# Reading a nanobody interface one side chain at a time

The surface covered by this nanobody was a largely helical patch on a stress-response A/B barrel domain-containing protein from Hyphomicrobiales. It mixed leucines and valines with a histidine and exposed charges of both signs. All structures and binding effects described here were computed, and none were measured.

Target sequence: MIQHCVFLRFKAAVQEAEKQAIYAAIADLKDVVPGMLEVKAGANVSPEGLASGYNDGFIVTFEDEMVRDYYLKHPKHVEVGERIVGATDGGLAGILVFDLAH

Starting nanobody: QVQLVEYGGGSVQAGGYLRLSCVASGSSFILYAMGWYRQAPGKERELVASIASGGDTNYADSVKGRFTISRDNAKNTVYLQMNSLKPEDTAVYYCAASYYTTTDFDYWGQGTQVTVSS

A model of the two together, with the target as the first chain:
Amino acid sequence: MIQHCVFLRFKAAVQEAEKQAIYAAIADLKDVVPGMLEVKAGANVSPEGLASGYNDGFIVTFEDEMVRDYYLKHPKHVEVGERIVGATDGGLAGILVFDLAH
Amino acid sequence: QVQLVEYGGGSVQAGGYLRLSCVASGSSFILYAMGWYRQAPGKERELVASIASGGDTNYADSVKGRFTISRDNAKNTVYLQMNSLKPEDTAVYYCAASYYTTTDFDYWGQGTQVTVSS
């Protein structure tokens, strides 16, 4: 299984409604990506002060790396990716990706 | 959904240099991984260099230290600077792109000829 972790530094002007719309668009990919198992999304609630500005994010669970690769290239994911880059502070610099295999 | 056009091919003498460019059409160039491949007559197409959307680069051993891949996201362009050219670098050079990953490229240019004479 793959845990695809995406941590985000949203621009200050980005409203909670836009964050939720992005997360809903990611979750909707479950309808068109066989083997996409779960999406969890929300604010970073760690009390440690170690977020480095990555105060929001989501985690997608995939059956394997083949499903993860299919998800990444799916046209609907590409559209959401554009939306995310437009909403993050510094574009790609505001996106941290960590994939864990287990 | 993306179209790729290569520029800058030509003929040079061994020890010379060339700079190839590849202009991508379409939206969201920032999300593309980009690559340069080459194919000499009678040989299989081989990866020369790749650059991830995040900027990480990888090179074939045969070109390390001589070739540099770079990208300009404002111009939707990827470059291959080729220094210290050798006759064995003679090939058709292809630009390649895919969303996100450098392990599997989906979009290809028409290619540009590079000829290095001894």
């Amino acid at each position: 299984m793959i845990q695809h972790c995406v941590f985000l530094r949203f621009k200050a002007a980005v409203q909670e409604a836009e964050k939720q719309a992005i997360y809903a668009a990611i979750a909707d990919l479950k309808d068109v990506v066989p083997g996409m198992l779960e999406v969890k999304a929300g604010a970073n609630v760690s009390p440690e002060g170690l977020a480095s500005g990555y105060n929001d994010g989501f985690i997608v669970t995939f059956e394997d790396e083949m499903v993860r690769d299919y998800y990444l290239k799916h046209p609907k994911h590409v559209e959401v990716g554009e939306r995310i880059v437009g909403a993050t502070d510094g574009g790609l610099a505001g996106i941290l990706v960590f994939d864990l295999a287990h | 959904q993306v179209q790729l056009v290569e520029y800058g091919g030509g003929s040079v003498q061994a020890g010379g240099y060339l700079r190839l460019s590849c202009v991508a059409s379409g939206s969201s160039f920032i999300l593309y991984a980009m690559g340069w491949y080459r194919q000499a007559p009678g040989k299989e197409r081989e990866l020369v260099a790749s650059i991830a959307s995040g900027g990480d680069t990888n090179y074939a051993d045969s070109v390390k230290g001589r070739f540099t891949i770079s990208r300009d996201n404002a111009k939707n362009t990827v470059y291959l600077q080729m220094n210290s050219l050798k006759p064995e670098d003679t090939a058709v050079y292809y630009c390649a792109a895919s969303y996100y990953t450098t392990t599997d490229f989906d979009y290809w240019g028409q290619g540009t000829q590079v000829t290095v004479s001894s």

Numbering runs sequentially along each chain, without an antibody scheme. The nanobody initially held the patch with two loops: CDR1 lay against the target's Gly81, Glu82, Val85 and Leu92, while CDR3 met Leu72, Lys73, His77 and Val78. Every substitution was made in the nanobody, and each mutant was compared with the parent sequence, meaning the best design up to that point.

## 1. Tyr100Met

Tyr100 in CDR3 rested against the target's Leu72 and His77. Replacing it with methionine was predicted to impair binding. Met100 made no lasting contact, and although the binder's Ser98 gained a hydrogen bond to target Lys73, its Ser28 lost one to Glu82. A flexible chain was probably a poor stand-in for a broad, flat ring.

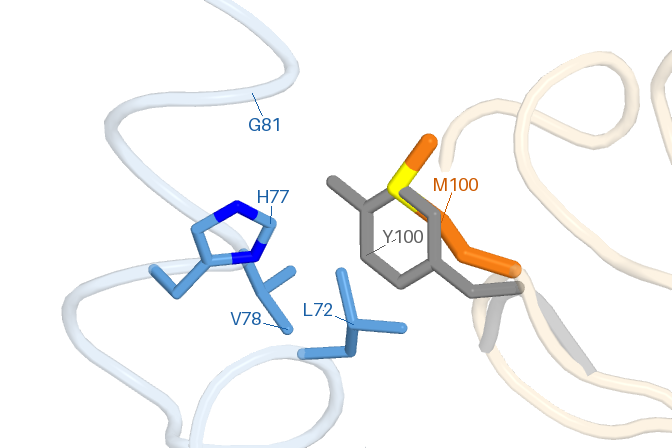
Tyr100Met, with the old side chain in gray, the new one in orange and target Leu72, His77, Val78 and Gly81 in blue. These views use one predicted model apiece and draw its polar contacts as dashes; only those that persist from model to model count as bonds in the text.

## 2. Asp104Gln

Asp104 in CDR3 formed a backbone hydrogen bond with the target's Lys73. Glutamine left predicted binding essentially unchanged, and the parent sequence stayed. The bond survived, as is plausible for a main-chain interaction, and the negative charge seemed dispensable.

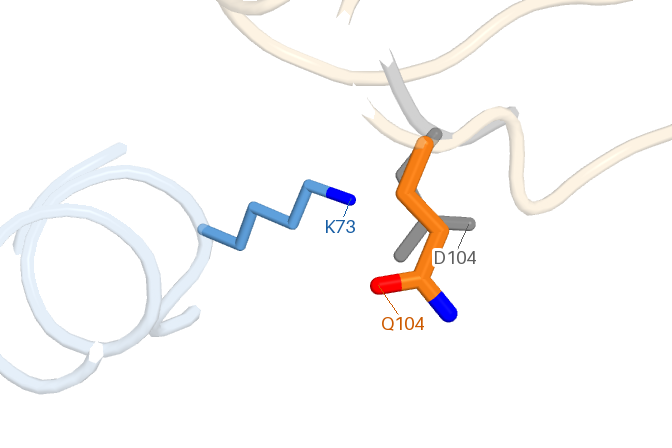
Asp104Gln beside target Lys73.

## 3. Ser98Tyr

Ser98 in CDR3 only grazed the target's Lys73. Tyrosine here was predicted to impair binding severely. The mutant had no reliable docked arrangement, so its contacts could not be read, but a large ring may have overcrowded the space beside the lysine.

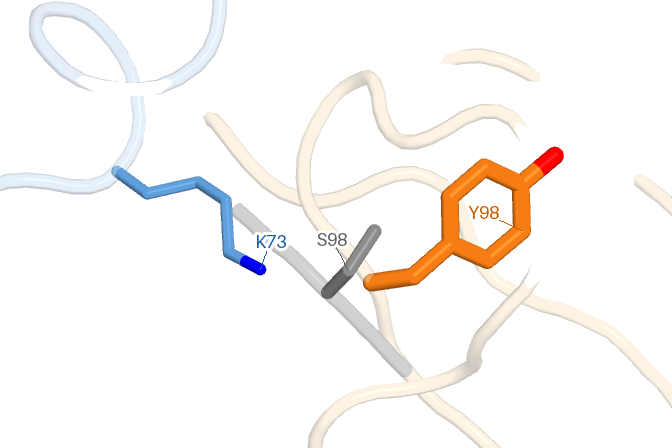
Ser98Tyr next to target Lys73.

## 4. Ser28Asn

In CDR1, Ser28 lay against the target's Glu82 and hydrogen-bonded to it. Asparagine made no appreciable difference to predicted binding and was not adopted. It preserved both interactions, suggesting that another small, neutral hydrogen-bond donor could serve.

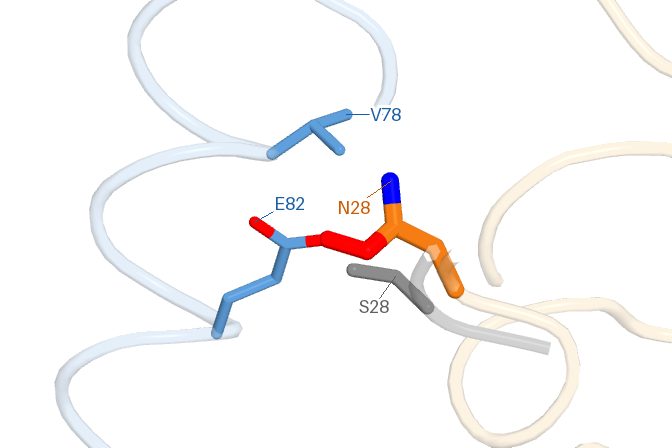
Ser28Asn with target Val78 and Glu82.

## 5. Gly54Asn

Gly54 in CDR2 had no persistent contact with the target. The change to asparagine was predicted to impair binding. Asn54 just reached the target's Leu92, which hardly explains the loss. The loop may have relied on glycine's backbone freedom.

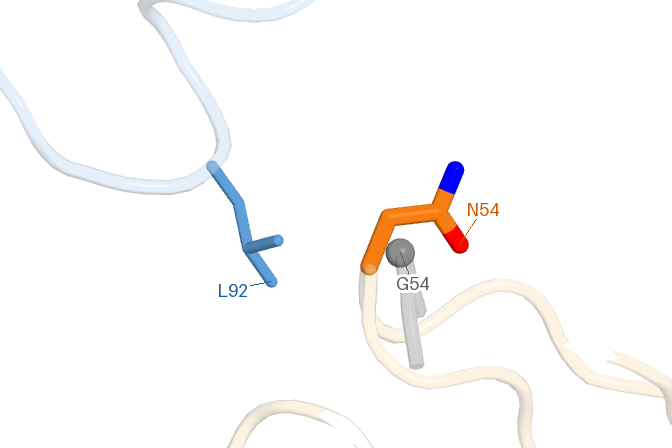
Gly54Asn near target Leu92.

## 6. Thr101Glu

Thr101 in CDR3 lightly touched the target's Asp69, Leu72 and Lys73. With glutamate in its place, predicted binding was badly impaired, and the complex could not be modelled with confidence. The longer side chain may have fitted poorly, and its charge could have been repelled by Asp69 despite the nearby lysine.

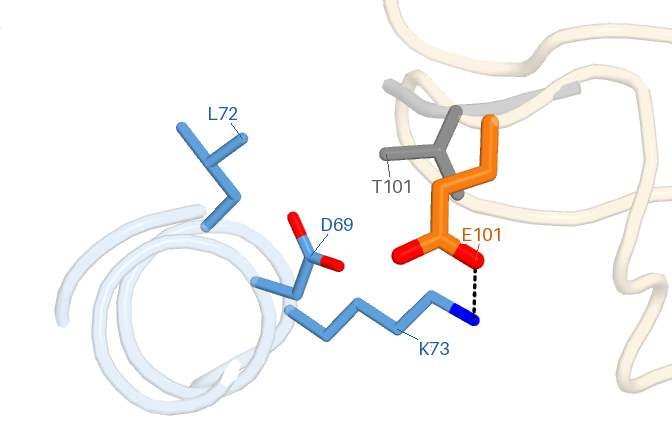
Thr101Glu among target Asp69, Leu72 and Lys73.

## 7. Asp106Tyr

Asp106 in CDR3 formed a salt bridge with the target's Lys73. Exchanging it for tyrosine was predicted to impair binding sharply. No dependable binding position emerged. Tyrosine cannot supply the charge pair, which probably helped anchor the loop, though its bulk may also have contributed.

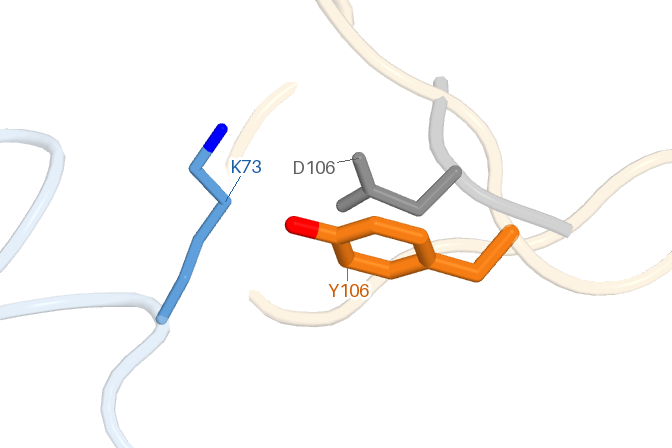
Asp106Tyr opposite target Lys73.

## 8. Leu31Phe

Leu31 in CDR1 nestled against the target's Gly81 and Glu82. The phenylalanine mutant was predicted to impair binding, even though the ring kept both contacts and added Val85. Glycine leaves a shallow hollow on a helix, and leucine may have matched it better than a rigid ring did.

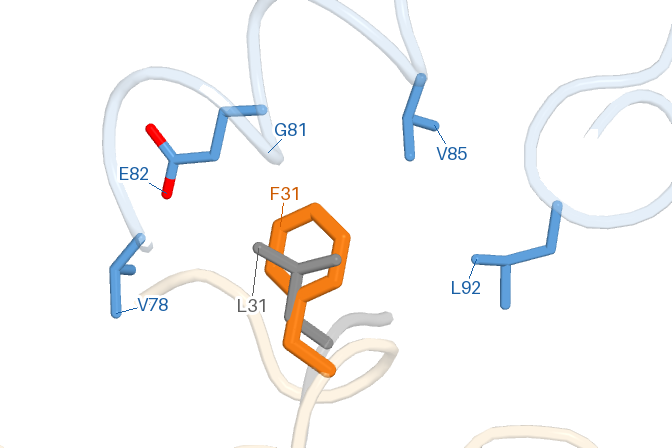
Leu31Phe with target Gly81, Glu82, Val85 and their neighbors.

## 9. Thr101Phe

Phenylalanine replaced Thr101, the CDR3 residue that skimmed the target's Asp69, Leu72 and Lys73. The prediction was for impaired binding. Phe101 found no stable contact with the target, so the extra hydrophobic surface apparently had nowhere useful to go.

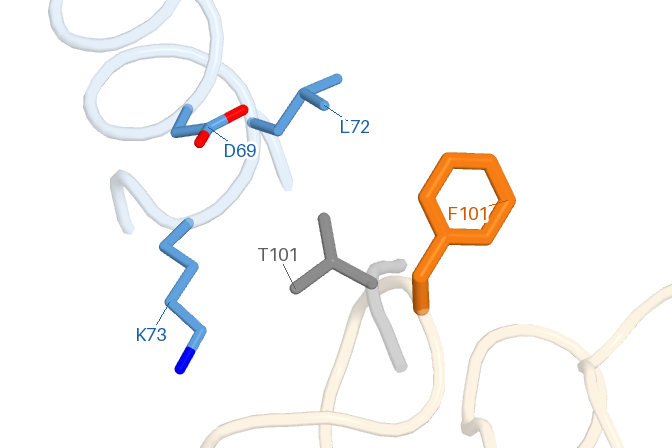
Thr101Phe near target Asp69, Leu72 and Lys73.

## 10. Ser28Glu

Ser28, a hydrogen-bond partner of the target's Glu82, became glutamate. This was predicted to impair binding. Glu28 still lay against Glu82, but two negative charges now stood close together and the hydrogen bond was gone. Repulsion would explain why this substitution was costly when neutral asparagine was tolerated.

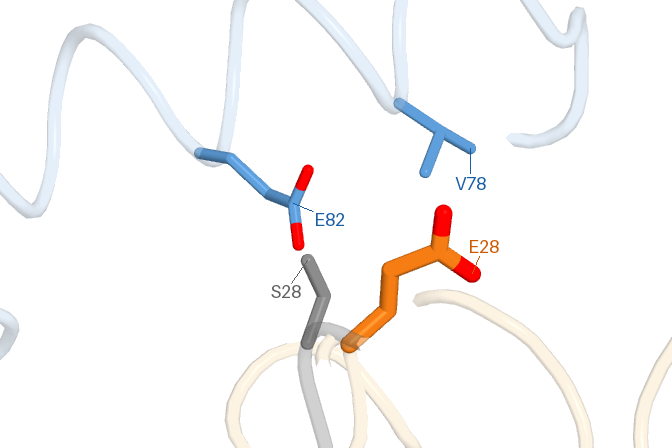
Ser28Glu alongside target Val78 and Glu82.

## 11. Ser98Gln

Glutamine took the place of Ser98, which had only a marginal contact with the target's Lys73. A large impairment of binding was predicted, with no trustworthy placement of the nanobody. Since an aromatic and a flexible polar side chain both fared so poorly, size seemed the likeliest constraint.

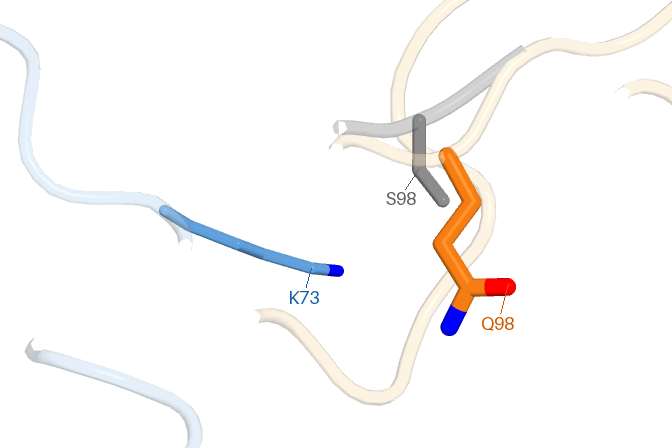
Ser98Gln beside target Lys73, with the mutant overlaid on the parent sequence's pose.

## 12. Leu31Val

Leu31, seated on the target's Gly81 and Glu82, was shortened to valine. The substitution was predicted to impair binding, and the docking became uncertain. Valine is also hydrophobic, but it may have lacked the reach to sit against the helix.

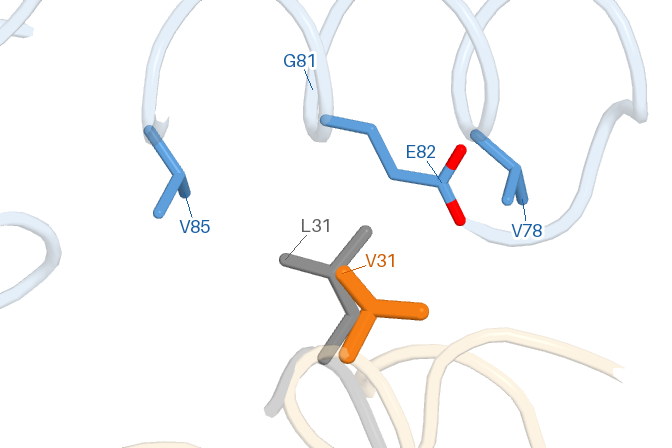
Leu31Val with target Val78, Gly81, Glu82 and Val85.

## 13. Tyr32Leu

Tyr32 in CDR1 made no sustained contact with the target. Leucine at this position was predicted to improve binding, and the mutant became the parent sequence. Leu32 had no steady contact either, so the contacts did not account for the gain. An indirect effect on how CDR1 sat was one possibility.

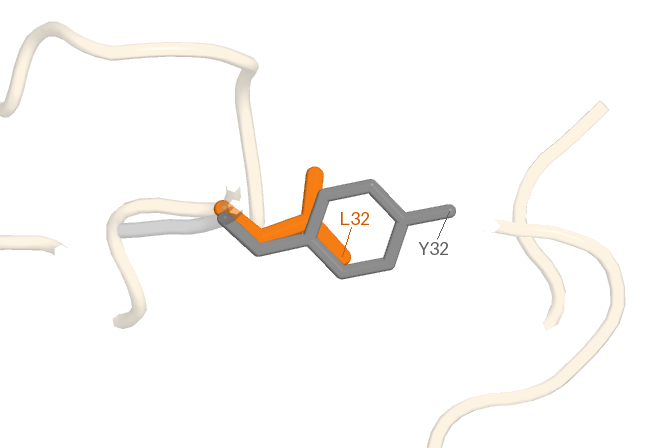
Tyr32Leu, with no target residue near enough to be drawn.

## 14. Tyr100Ile

In the parent sequence, now carrying Leu32, Tyr100 lay across the target's Leu72, His77 and Val78. Isoleucine was predicted to impair binding greatly. Ile100 met Asp69 and Lys73 instead, the binder's Leu31 traded Glu82 for Val78, and its Asp104 lost the backbone bond to Lys73. Removing the ring appeared to disturb the seating of both loops.

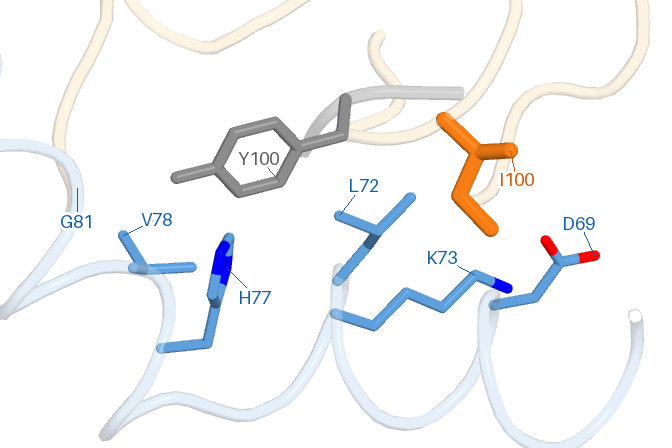
Tyr100Ile with target Asp69, Leu72, Lys73, His77, Val78 and Gly81.

## 15. Leu31Ile

Leu31, which covered the target's Gly81 and Glu82, was swapped for its isomer isoleucine. Predicted binding was impaired. Ile31 kept Glu82 but lost Gly81. With larger, smaller and equal-sized replacements all falling short, leucine's particular shape, branched farther from the backbone than isoleucine or valine, seemed to matter.

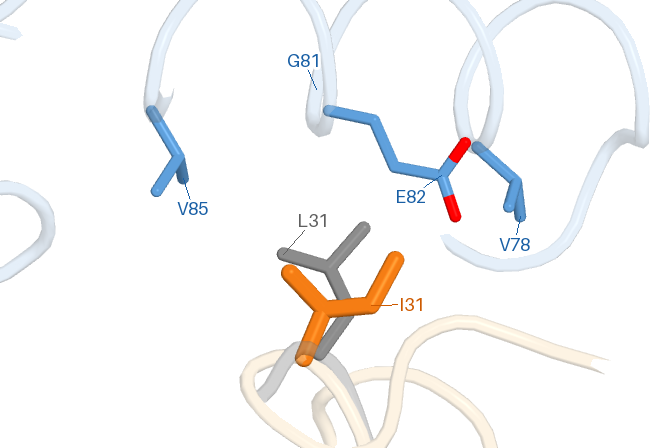
Leu31Ile facing target Val78, Gly81, Glu82 and Val85.

## 16. Ile30Met

Ile30 in CDR1 leaned on the target's Val85 and Leu92. Methionine was predicted to leave binding about where it was, so isoleucine remained. Met30 held Val85 but gave up Leu92, suggesting that this hydrophobic spot was less demanding about shape than position 31.

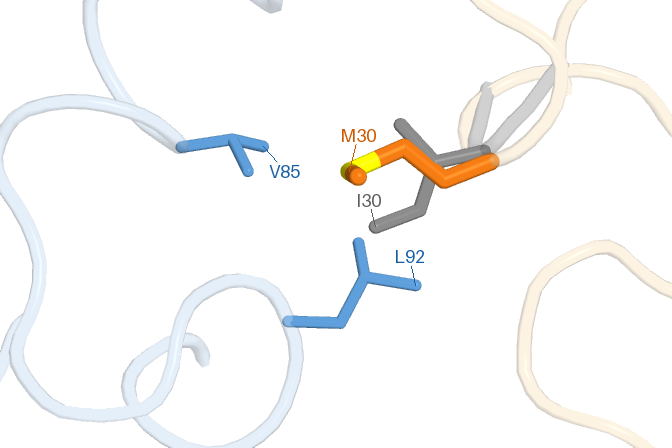
Ile30Met with target Val85 and Leu92.

## 17. Thr101Asn

Thr101, in glancing contact with the target's Asp69, Leu72 and Lys73, was changed to asparagine. This mutant was predicted to impair binding. Asn101 brushed only Asp69 and Lys73, while Lys73 gained a hydrogen bond from the binder's Ser98 and a salt bridge with its Asp104. Those additions did not compensate. Given the results with glutamate and phenylalanine, threonine's compact, branched form may have helped shape the loop.

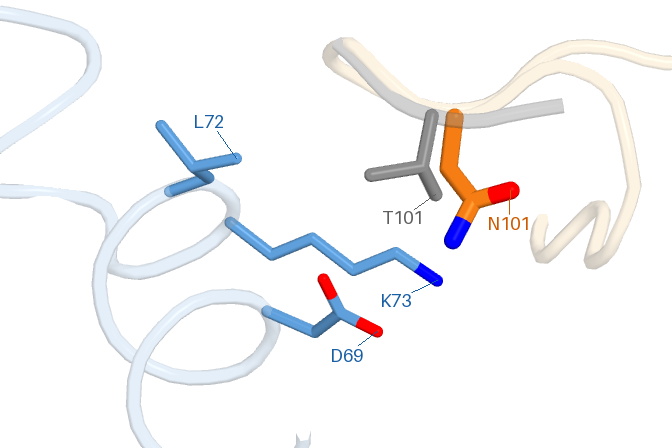
Thr101Asn beside target Asp69, Leu72 and Lys73.

## 18. Ser53Ile

Ser53 in CDR2 made only faint contact with the target's Leu92. An improvement in binding was predicted for isoleucine, which joined Leu32 in the parent sequence. The contact remained faint and so offered little explanation, although a nonpolar side chain may have been a better neighbor for leucine than a hydroxyl was.

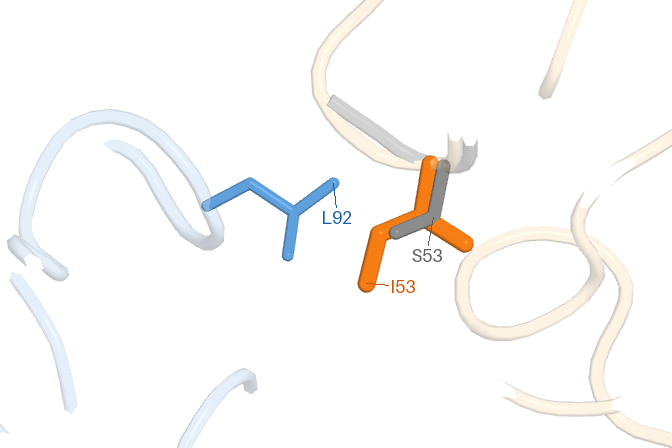
Ser53Ile near target Leu92.

## 19. Tyr100Ser

Tyr100, still spanning the target's Leu72, His77 and Val78, was cut down to serine. Binding was predicted to be heavily impaired. Ser100 lay against Lys73 alone, and a new salt bridge between that lysine and the binder's Asp104 did not offset the loss. Like methionine and isoleucine, serine left the ring's original partners, pointing to a need for a broad aromatic side chain.

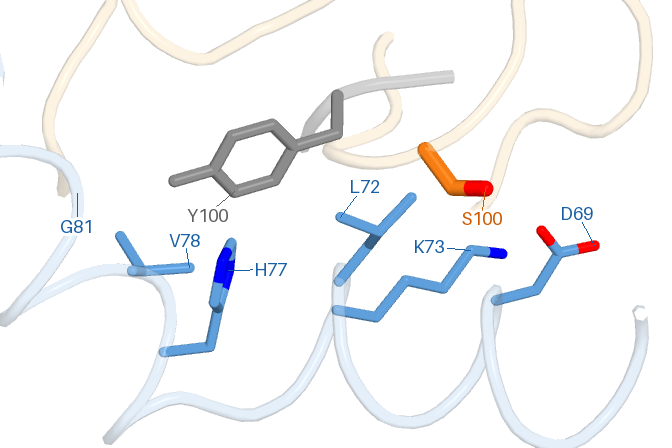
Tyr100Ser with target Leu72, Lys73, His77, Val78 and their neighbors.

## What the predictions favor on this target

The best design was Tyr32Leu/Ser53Ile, predicted to improve binding greatly over the starting nanobody, with a confidently modelled interface.

Final nanobody: QVQLVEYGGGSVQAGGYLRLSCVASGSSFILLAMGWYRQAPGKERELVASIAIGGDTNYADSVKGRFTISRDNAKNTVYLQMNSLKPEDTAVYYCAASYYTTTDFDYWGQGTQVTVSS

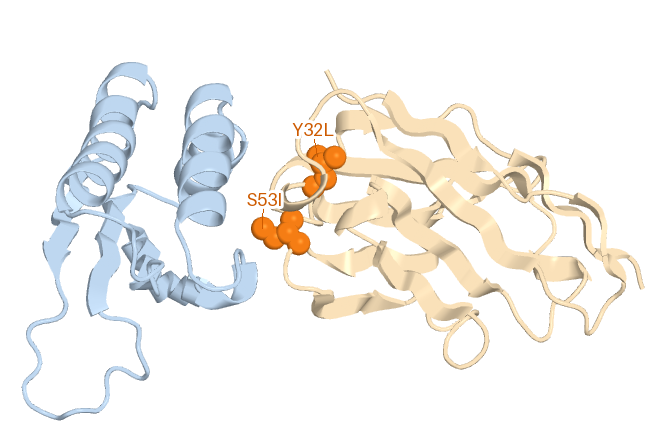
The whole final complex, with the target in pale blue, the nanobody in pale orange and the Tyr32Leu/Ser53Ile side chains as orange spheres.

In CDR3, the predictions favored tyrosine at position 100 over the target's Leu72, His77 and Val78, with the binder's Tyr99 also resting on Val78. Target Lys73 was best served by an acidic partner at 106 and a backbone bond from 104, where glutamine did as well as aspartate. Serine at 98 and threonine at 101 outperformed every replacement tried, despite their light contacts.

In CDR1, they favored leucine at 31 against the target's Gly81 and Glu82, a hydrophobic residue at 30 toward Val85 and Leu92, and a small, neutral polar residue at 28. Ser28 still lay against Glu82 in the final model, though the starting hydrogen bonds from Ser27 and Ser28 were no longer seen. Both gains came at the margins, from leucine at 32 and isoleucine at 53, while glycine remained preferable to asparagine at 54.

The predictions argued against negative charge near the target's Glu82 or Asp69, extra bulk at binder position 98, and losing either the ring at 100 or the salt bridge at 106. Added contacts alone were a poor guide, since several mutants gained them while their predicted binding fell.